The target is a nucleotidyltransferase family protein from Planctomycetia.

Target sequence: MISTRQVYRMLGNETLWDLAHDCHAALQQTEIPYAVAGDVAVCLHGYRRNTVDLDLLVRAVDQAQIKTAFESQGFTWAAEQQEFRSADGIPVHFLFAGERSGPGAEARFPDPAEQKNLTIVDGLQTLSLARLIETKLASGEGNMRRTHKDFADVVELIAIHGLRSEYARHLHKSIRKTFRELVKTVR

Starting minibinder sequence: MSKEEKRKKKKKALLKIFLRVFKKQLKRKFGDGNYSDFSDEEREEALEEEKEFLKSFLSFIDRIDQ

Backbone model:
């Protein structure tokens, strides 16, 4: 089984992998809770696809501390885009615990300080599989411009992990119907 | 069931999912009102959302059929 690092090397994107570990080190050193989210999280959970940015789930109360930690590591804040940029210009986007996972969603981003919401893959803290699927479905249900990408990611994760309809019990109730319907299309 | 019949049934099920999601998104953006009650601006916005729905569904089908 090849590691996620090896996947990004093969795709010519080892810089994104290095960036994720640089962020991990900065946040770990300052004891700021975080989780890798978004497309990198999908890759960490086994659906090997390329992406061009890094999404980090953090707590809003830690923003000032995160800014200080990242700026000390050479990141710059792009106020107009509301994102940090690495020294190489790669965007780092923040998602905030407690905010809705998509427009109109009942499901909210989980608290990265709670260990039950996390798993460790290849040295990075990322969302548990359930929390990742939940946030992807909520995102895709809220925005038609996202639906095809987010639902496709979930379909692939269902296939890779052999998930069945009863897995819906681990997900927010507002997205369980959509999850069960997608499971039926995989089988 | 033939391979082609299986594909059609799968696509129909996926379309049903996407239509339910799209209807929910429209209701959130435009409320419960009838199309006949929309302003010209609201109708133009609704048409753009219908175009996005079609793009999203076709892209999804393309991704999962590979």
């Amino acid at each position: 089984m090849i590691s996620t690092r090896q996947v990004y090397r093969m795709l010519g994107n080892e810089t994104l992998w290095d960036l994720a570990h640089d962020c991990h080190a900065a946040l770990q050193q300052t004891e700021i809770p975080y989780a890798v989210a978004g497309d990198v999280a999908v890759c960490l959970h086994g659906y090997r696809r390329n992406t061009v940015d890094l999404d980090l789930l953090v707590r809003a109360v830690d923003q000032a501390q995160i800014k200080t930690a990242f700026e000390s590591q050479g990141f710059t804040w792009a106020a107009e885009q509301q994102e940090f940029r690495s020294a190489d210009g790669i965007p780092v986007h923040f998602l905030f615990a407690g905010e809705r996972s998509g427009p109109g969603a009942e499901a909210r981003f989980p608290d990265p300080a709670e260990q039950k919401n996390l798993t460790i893959v290849d040295g990075l803290q990322t969302l548990s599989l359930a929390r990742l699927i939940e946030t992807k479905l909520a995102s895709g249900e809220g925005n038609m411009r996202r639906t095809h990408k987010d639902f496709a990611d979930v379909v692939e994760l269902i296939a890779i992990h052999g998930l069945r309809s009863e897995y819906a019990r681990h997900l927010h109730k507002s997205i369980r119907k959509t999850f069960r319907e997608l499971v039926k299309t995989v089988r | 069931m033939s391979k082609e019949e299986k594909r059609k049934k799968k696509k129909k099920a996926l379309l049903k999912i996407f239509l339910r999601v799209f209807k929910k998104q429209l209701k959130r953006k435009f409320g419960d009102g009838n199309y006949s009650d929309f302003s010209d601006e609201e109708r133009e916005e609704a048409l753009e959302e219908e175009k996005e729905f079609l793009k999203s569904f076709l892209s999804f089908i393309d991704r999962i059929d590979q």

All structures and effects of edits are inferred from computational predictions, not measured.

## Mutant 1

What does V21L+E49A+E52D do to the starting binder?

Predicted affinity falls sharply. A49 gives up a salt bridge to target R145, but D52 forms one, and L21 keeps valine's partners. Binder F22 and Q25 lose some packing, though the contacts single out no culprit. The starting design remains the current lead.

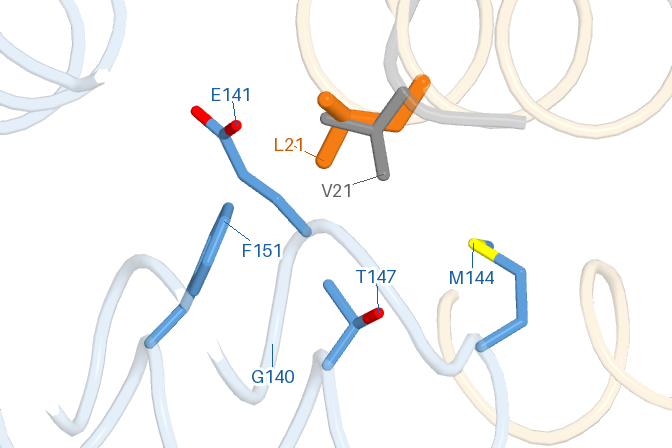
V21L beside target E141, M144 and F151, with the old side chain gray, the new one orange and target residues blue. Throughout, dashed lines are the polar contacts of just the one model drawn; the text follows the consensus of the predictions, so the two can differ.

## Mutant 2

How does R20L+R28M+E52D fare?

It is computed to be strongly unfavorable. Binder R20 forms a salt bridge with target E181 and a hydrogen bond to T178, while binder R28 hydrogen-bonds to the target's G142 backbone. Leucine and methionine offer only packing, which plausibly explains the drop. D52 makes no salt bridge here.

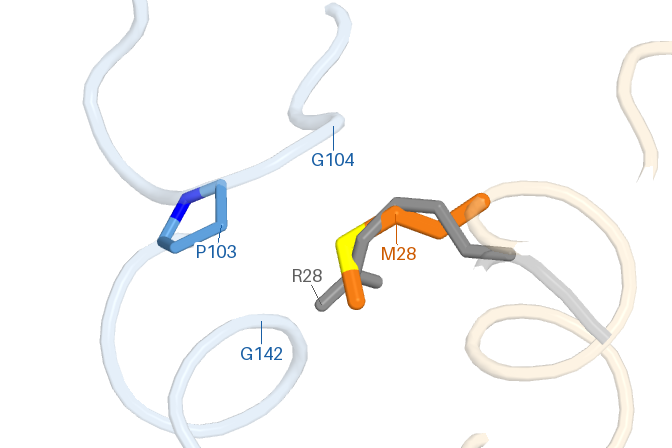
R28M near target P103, G104 and G142.

## Mutant 3

What follows from the smaller side chains of F18G+F53L+S56G+I64V?

They are expected to reduce affinity greatly, and the binder cannot be placed reliably. In the current lead, F18 rests against target T147 and F151, while F53 and S56 meet target M144. Glycine removes side-chain contacts and tends to destabilize helices, so both interface and fold may suffer.

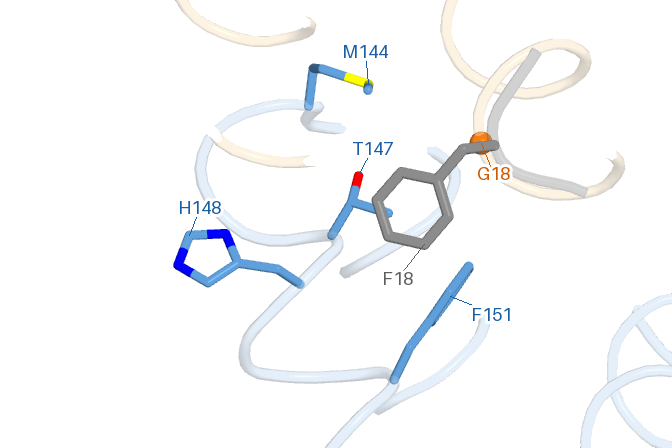
F18G with target M144, T147, H148 and F151.

## Mutant 4

Which way does A13V+I17L+Q25N move the prediction?

Predicted affinity rises, making this the current lead. V13 reaches target E181, and L17 adds target F151 and T178 to isoleucine's partners, E181 and L182. The shorter N25 sheds glutamine's packing but keeps a hydrogen bond to the target's E141 backbone. Fuller nonpolar contact along the first helix may be responsible, though no edit is isolated.

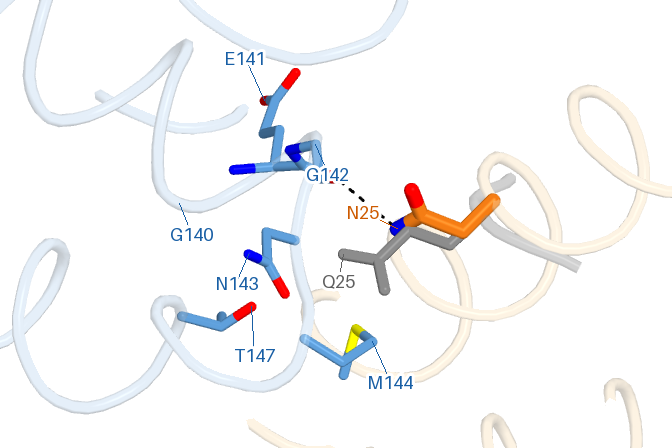
Q25N alongside target E141, G142, N143 and M144.

## Mutant 5

What happens with F53M+F60L+R63H+I64V on the second helix?

The combination is computed to be favorable and becomes the current lead. H63 keeps arginine's contact with target A152 and adds a hydrogen bond to E156, while V64 picks up target V155. M53 still meets target M144, and L60 retains target F151 and A152. Smaller side chains may let this helix settle more snugly.

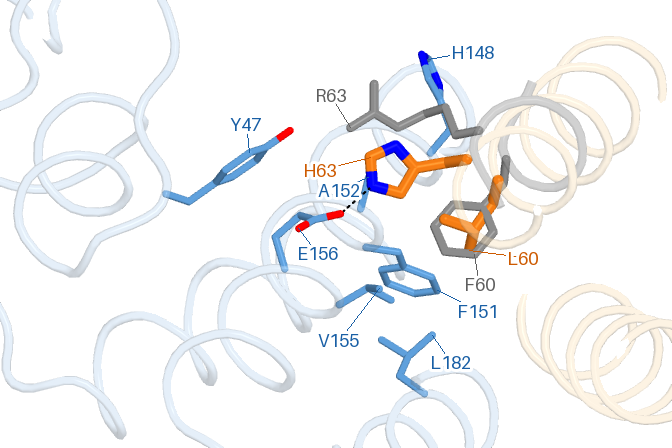
F60L and R63H facing target F151, A152, V155 and E156.

## Mutant 6

How does the current lead respond to K10Q+F18Y+L60S?

Predicted affinity falls steeply, with no dependable binding arrangement. Before the edits, K10 contacts target T185, and F18 and L60 both lie against target F151. A small, polar serine is probably a poor partner for that aromatic ring, although the other edits may contribute.

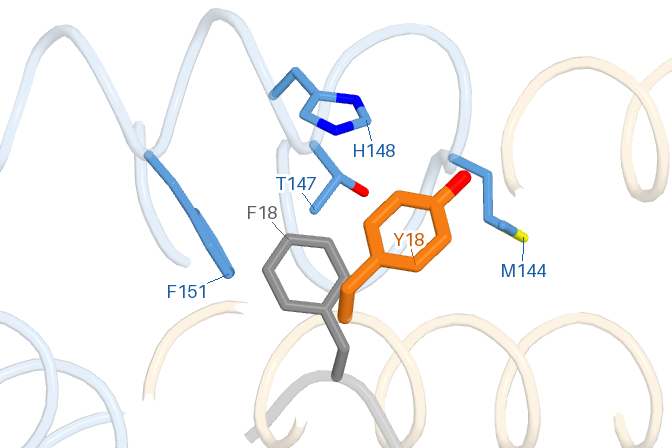
F18Y near target M144, T147 and F151.

## Mutant 7

What is the effect of K10S+V13R+H63M?

A large reduction in affinity is expected. S10 loses lysine's hydrogen bond to the target's T185 backbone, and R13 keeps target K184 but leaves E181. M63 still touches target A152 but cannot replace histidine's hydrogen bond to E156. The losses on both helices may add up.

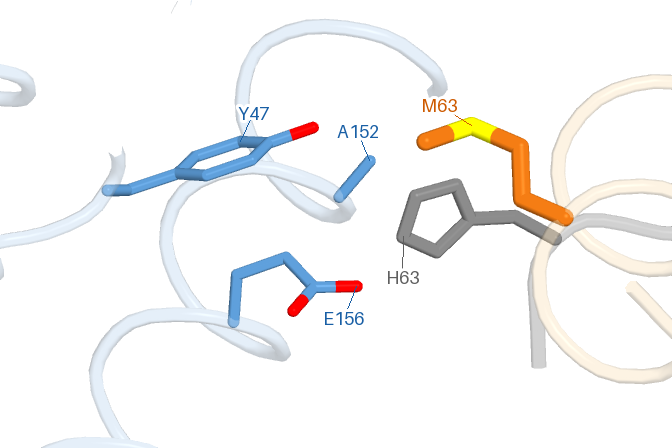
H63M with target Y47, A152 and E156.

## Mutant 8

Does N25Q+E49D+S59K help or hurt?

It is computed to be unfavorable. The longer Q25 shifts its backbone hydrogen bond from target E141 to G142, and the shorter D49 only grazes target M144. K59 touches target H148, as serine does. Together with mutant 4, this suggests that asparagine's reach suits position 25 better.

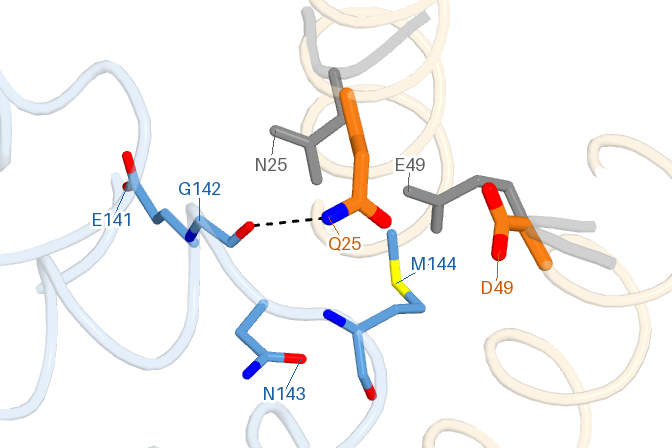
N25Q and E49D around target E141, G142 and M144.

## Mutant 9

What comes of V13W+M53L+H63F?

Predicted affinity drops far below that of the current lead. F63 lies against target A152 and E156 without the hydrogen bond, W13 loses target E181, and L53 stays on target M144. As in mutant 7, a bulky residue at 13 accompanies a nonpolar one at 63, so either could be the cause.

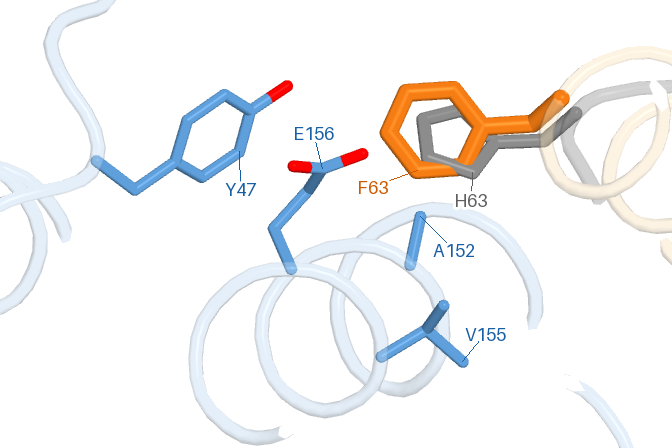
H63F beside target A152, V155 and E156.

## Mutant 10

How does K10N+E49T+S59I compare?

Predicted affinity is about unchanged, so the current lead stays. N10, T49 and I59 keep their respective target partners, T185, M144 and H148. Position 10 loses its hydrogen bond, but binder K9 now bonds to the target backbone at K184 and R187, perhaps compensating.

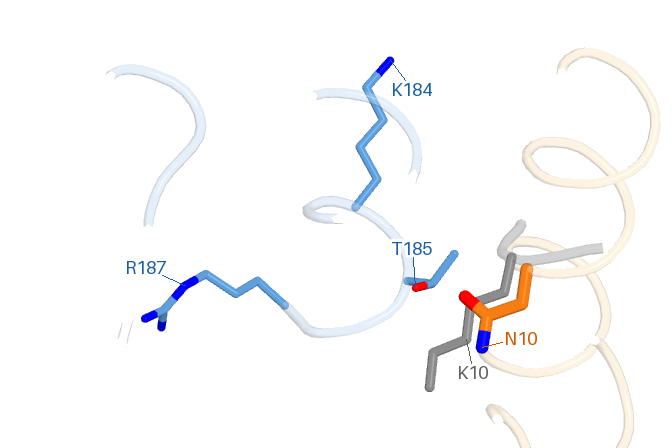
K10N near target K184, T185 and R187.

## Mutant 11

Where does K10Y+L60T+V64Y take the design?

It is computed to be highly unfavorable, and the binder's placement becomes uncertain. As in mutant 6, a small polar residue replaces the leucine facing target F151 and A152, hinting that this patch needs nonpolar cover. The tyrosines might also crowd target T185 and V155.

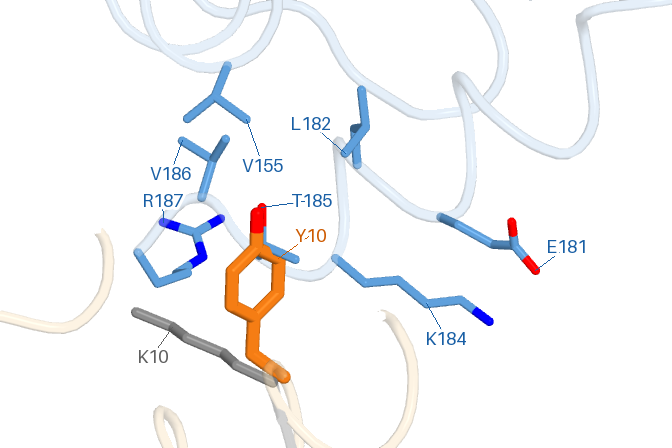
K10Y, overlaid on the earlier design's pose, near target K184, T185 and V186.

## Mutant 12

What does E48M+S56L+S59T+L60M bring?

These edits are expected to reduce affinity substantially. L56 touches target R145 and H148 but loses serine's hydrogen bond to the M144 backbone. T59 and M60 keep their neighbors, and M48 finds no stable partner. Binder F18 also loses target M144 and F151, so extra bulk at 56 may disturb the central packing.

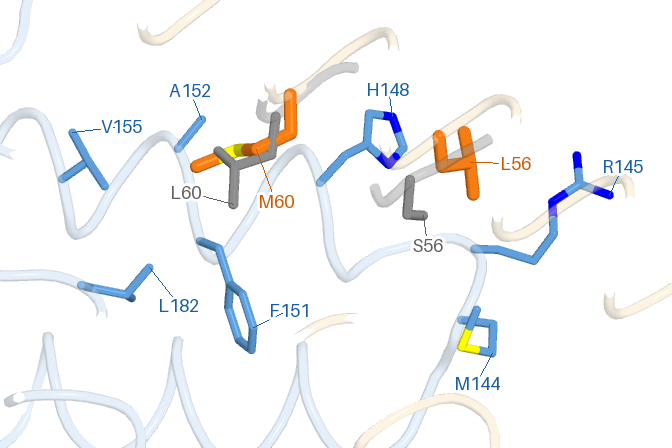
L60M and S56L with target M144, R145, H148 and F151.

## Mutant 13

And what of K10N+E52D+S59I?

This set is expected to enhance affinity and becomes the current lead. D52 keeps glutamate's packing against target M144 and R145 and adds a salt bridge to R145. Mutant 10 shares the other edits without a gain, which points toward D52, although it also carries E49T. Since E52D appears in the unfavorable mutants 1 and 2, any benefit seems to depend on its surroundings.

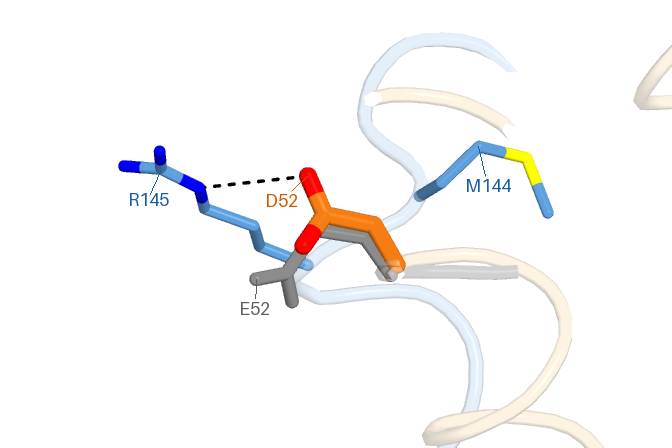
E52D beside target M144 and R145.

## Mutant 14

How does K9Q+L14E+L17I+E49F turn out?

Predicted affinity falls heavily, and no trustworthy complex emerges. L14E puts a charge where leucine rests on target T185. L17I restores a beta-branched side chain where leucine spans target F151, T178, E181 and L182. Either could spoil the packing, but their effects cannot be separated from those of the other edits.

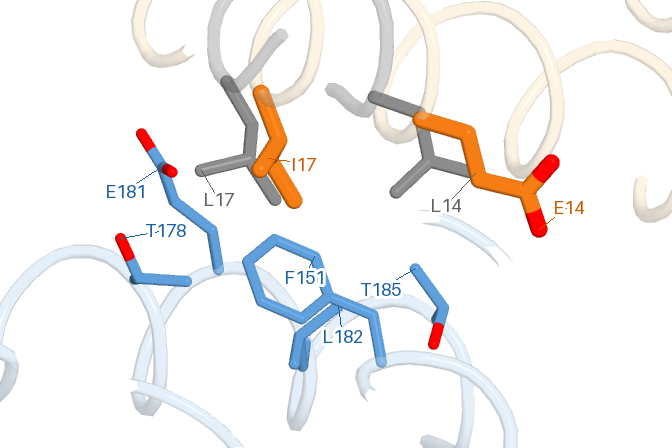
L17I and L14E facing target F151, E181, L182 and T185.

## Mutant 15

What results from F18Y+V21L+N34P?

The effect is computed to be roughly neutral, and the edits are not kept. Y18 loses target F151 while L21 gains it, possibly an even trade. P34 sits in the binder's loop without lasting target contact. Tolerance of F18Y here suggests that mutant 6 suffers more from L60S or K10Q.

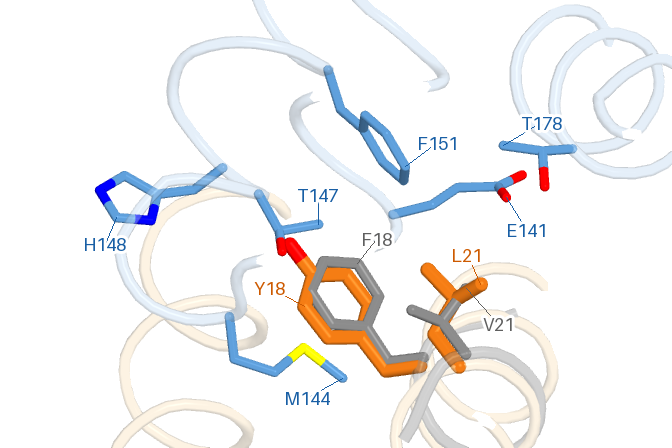
V21L and F18Y among target E141, M144, T147 and F151.

## Mutant 16

What is predicted for F18L+R20K+N25K+R28E?

Modelled affinity falls sharply, with no reliable docking to inspect. In the current lead, R20, N25 and R28 hydrogen-bond to target T178, E141 and G142, respectively. Glutamate cannot donate as arginine does, the lysines change reach and geometry, and L18 removes a ring next to target F151. Any of these could contribute.

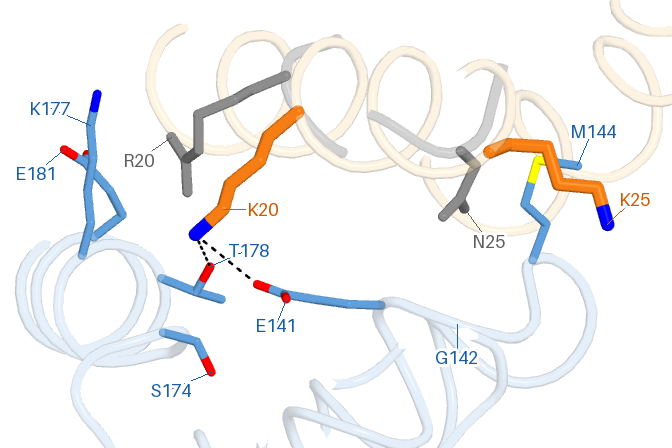
R20K and N25K near target E141, G142, T178 and E181.

## What the target wants

The best design is mutant 13, with predicted affinity far above the start. It carries K10N+A13V+I17L+Q25N+E52D+F53M+S59I+F60L+R63H+I64V.

Final sequence: MSKEEKRKKNKKVLLKLFLRVFKKNLKRKFGDGNYSDFSDEEREEALEEEKDMLKSFLILIDHVDQ

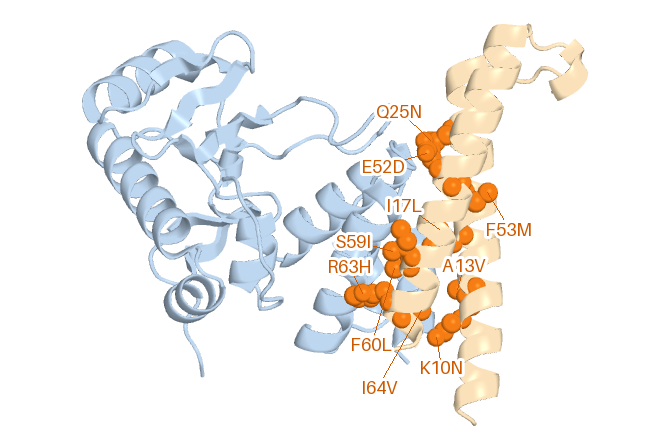
The final complex, with the target pale blue, the binder pale orange and side chains that differ from the start as orange spheres.

The predictions favor a nonpolar core over target M144, F151, A152, V155 and L182, supplied by binder L17, an aromatic residue at 18, V21, M53, L60 and V64. Nearby, they favor a compact V13 against target E181 and L14 against target T185.

Around that core, they favor polar side chains of suitable reach. Binder R20, K24 and D52 pair with the charges of target E181, E141 and R145. Binder N25, R28 and S56 hydrogen-bond to the target backbone at E141, G142 and M144, and binder H63 bonds to target E156. Positions 10, 49 and 59 appear to allow some variation.

The predictions disfavor combinations that put glycine in the helices, bulk at 13 or 56, a charge at 14, a small polar residue at 60 or a nonpolar one at 63, or that replace the arginines at 20 and 28. Because every mutant combines edits, each single-position preference remains an inference.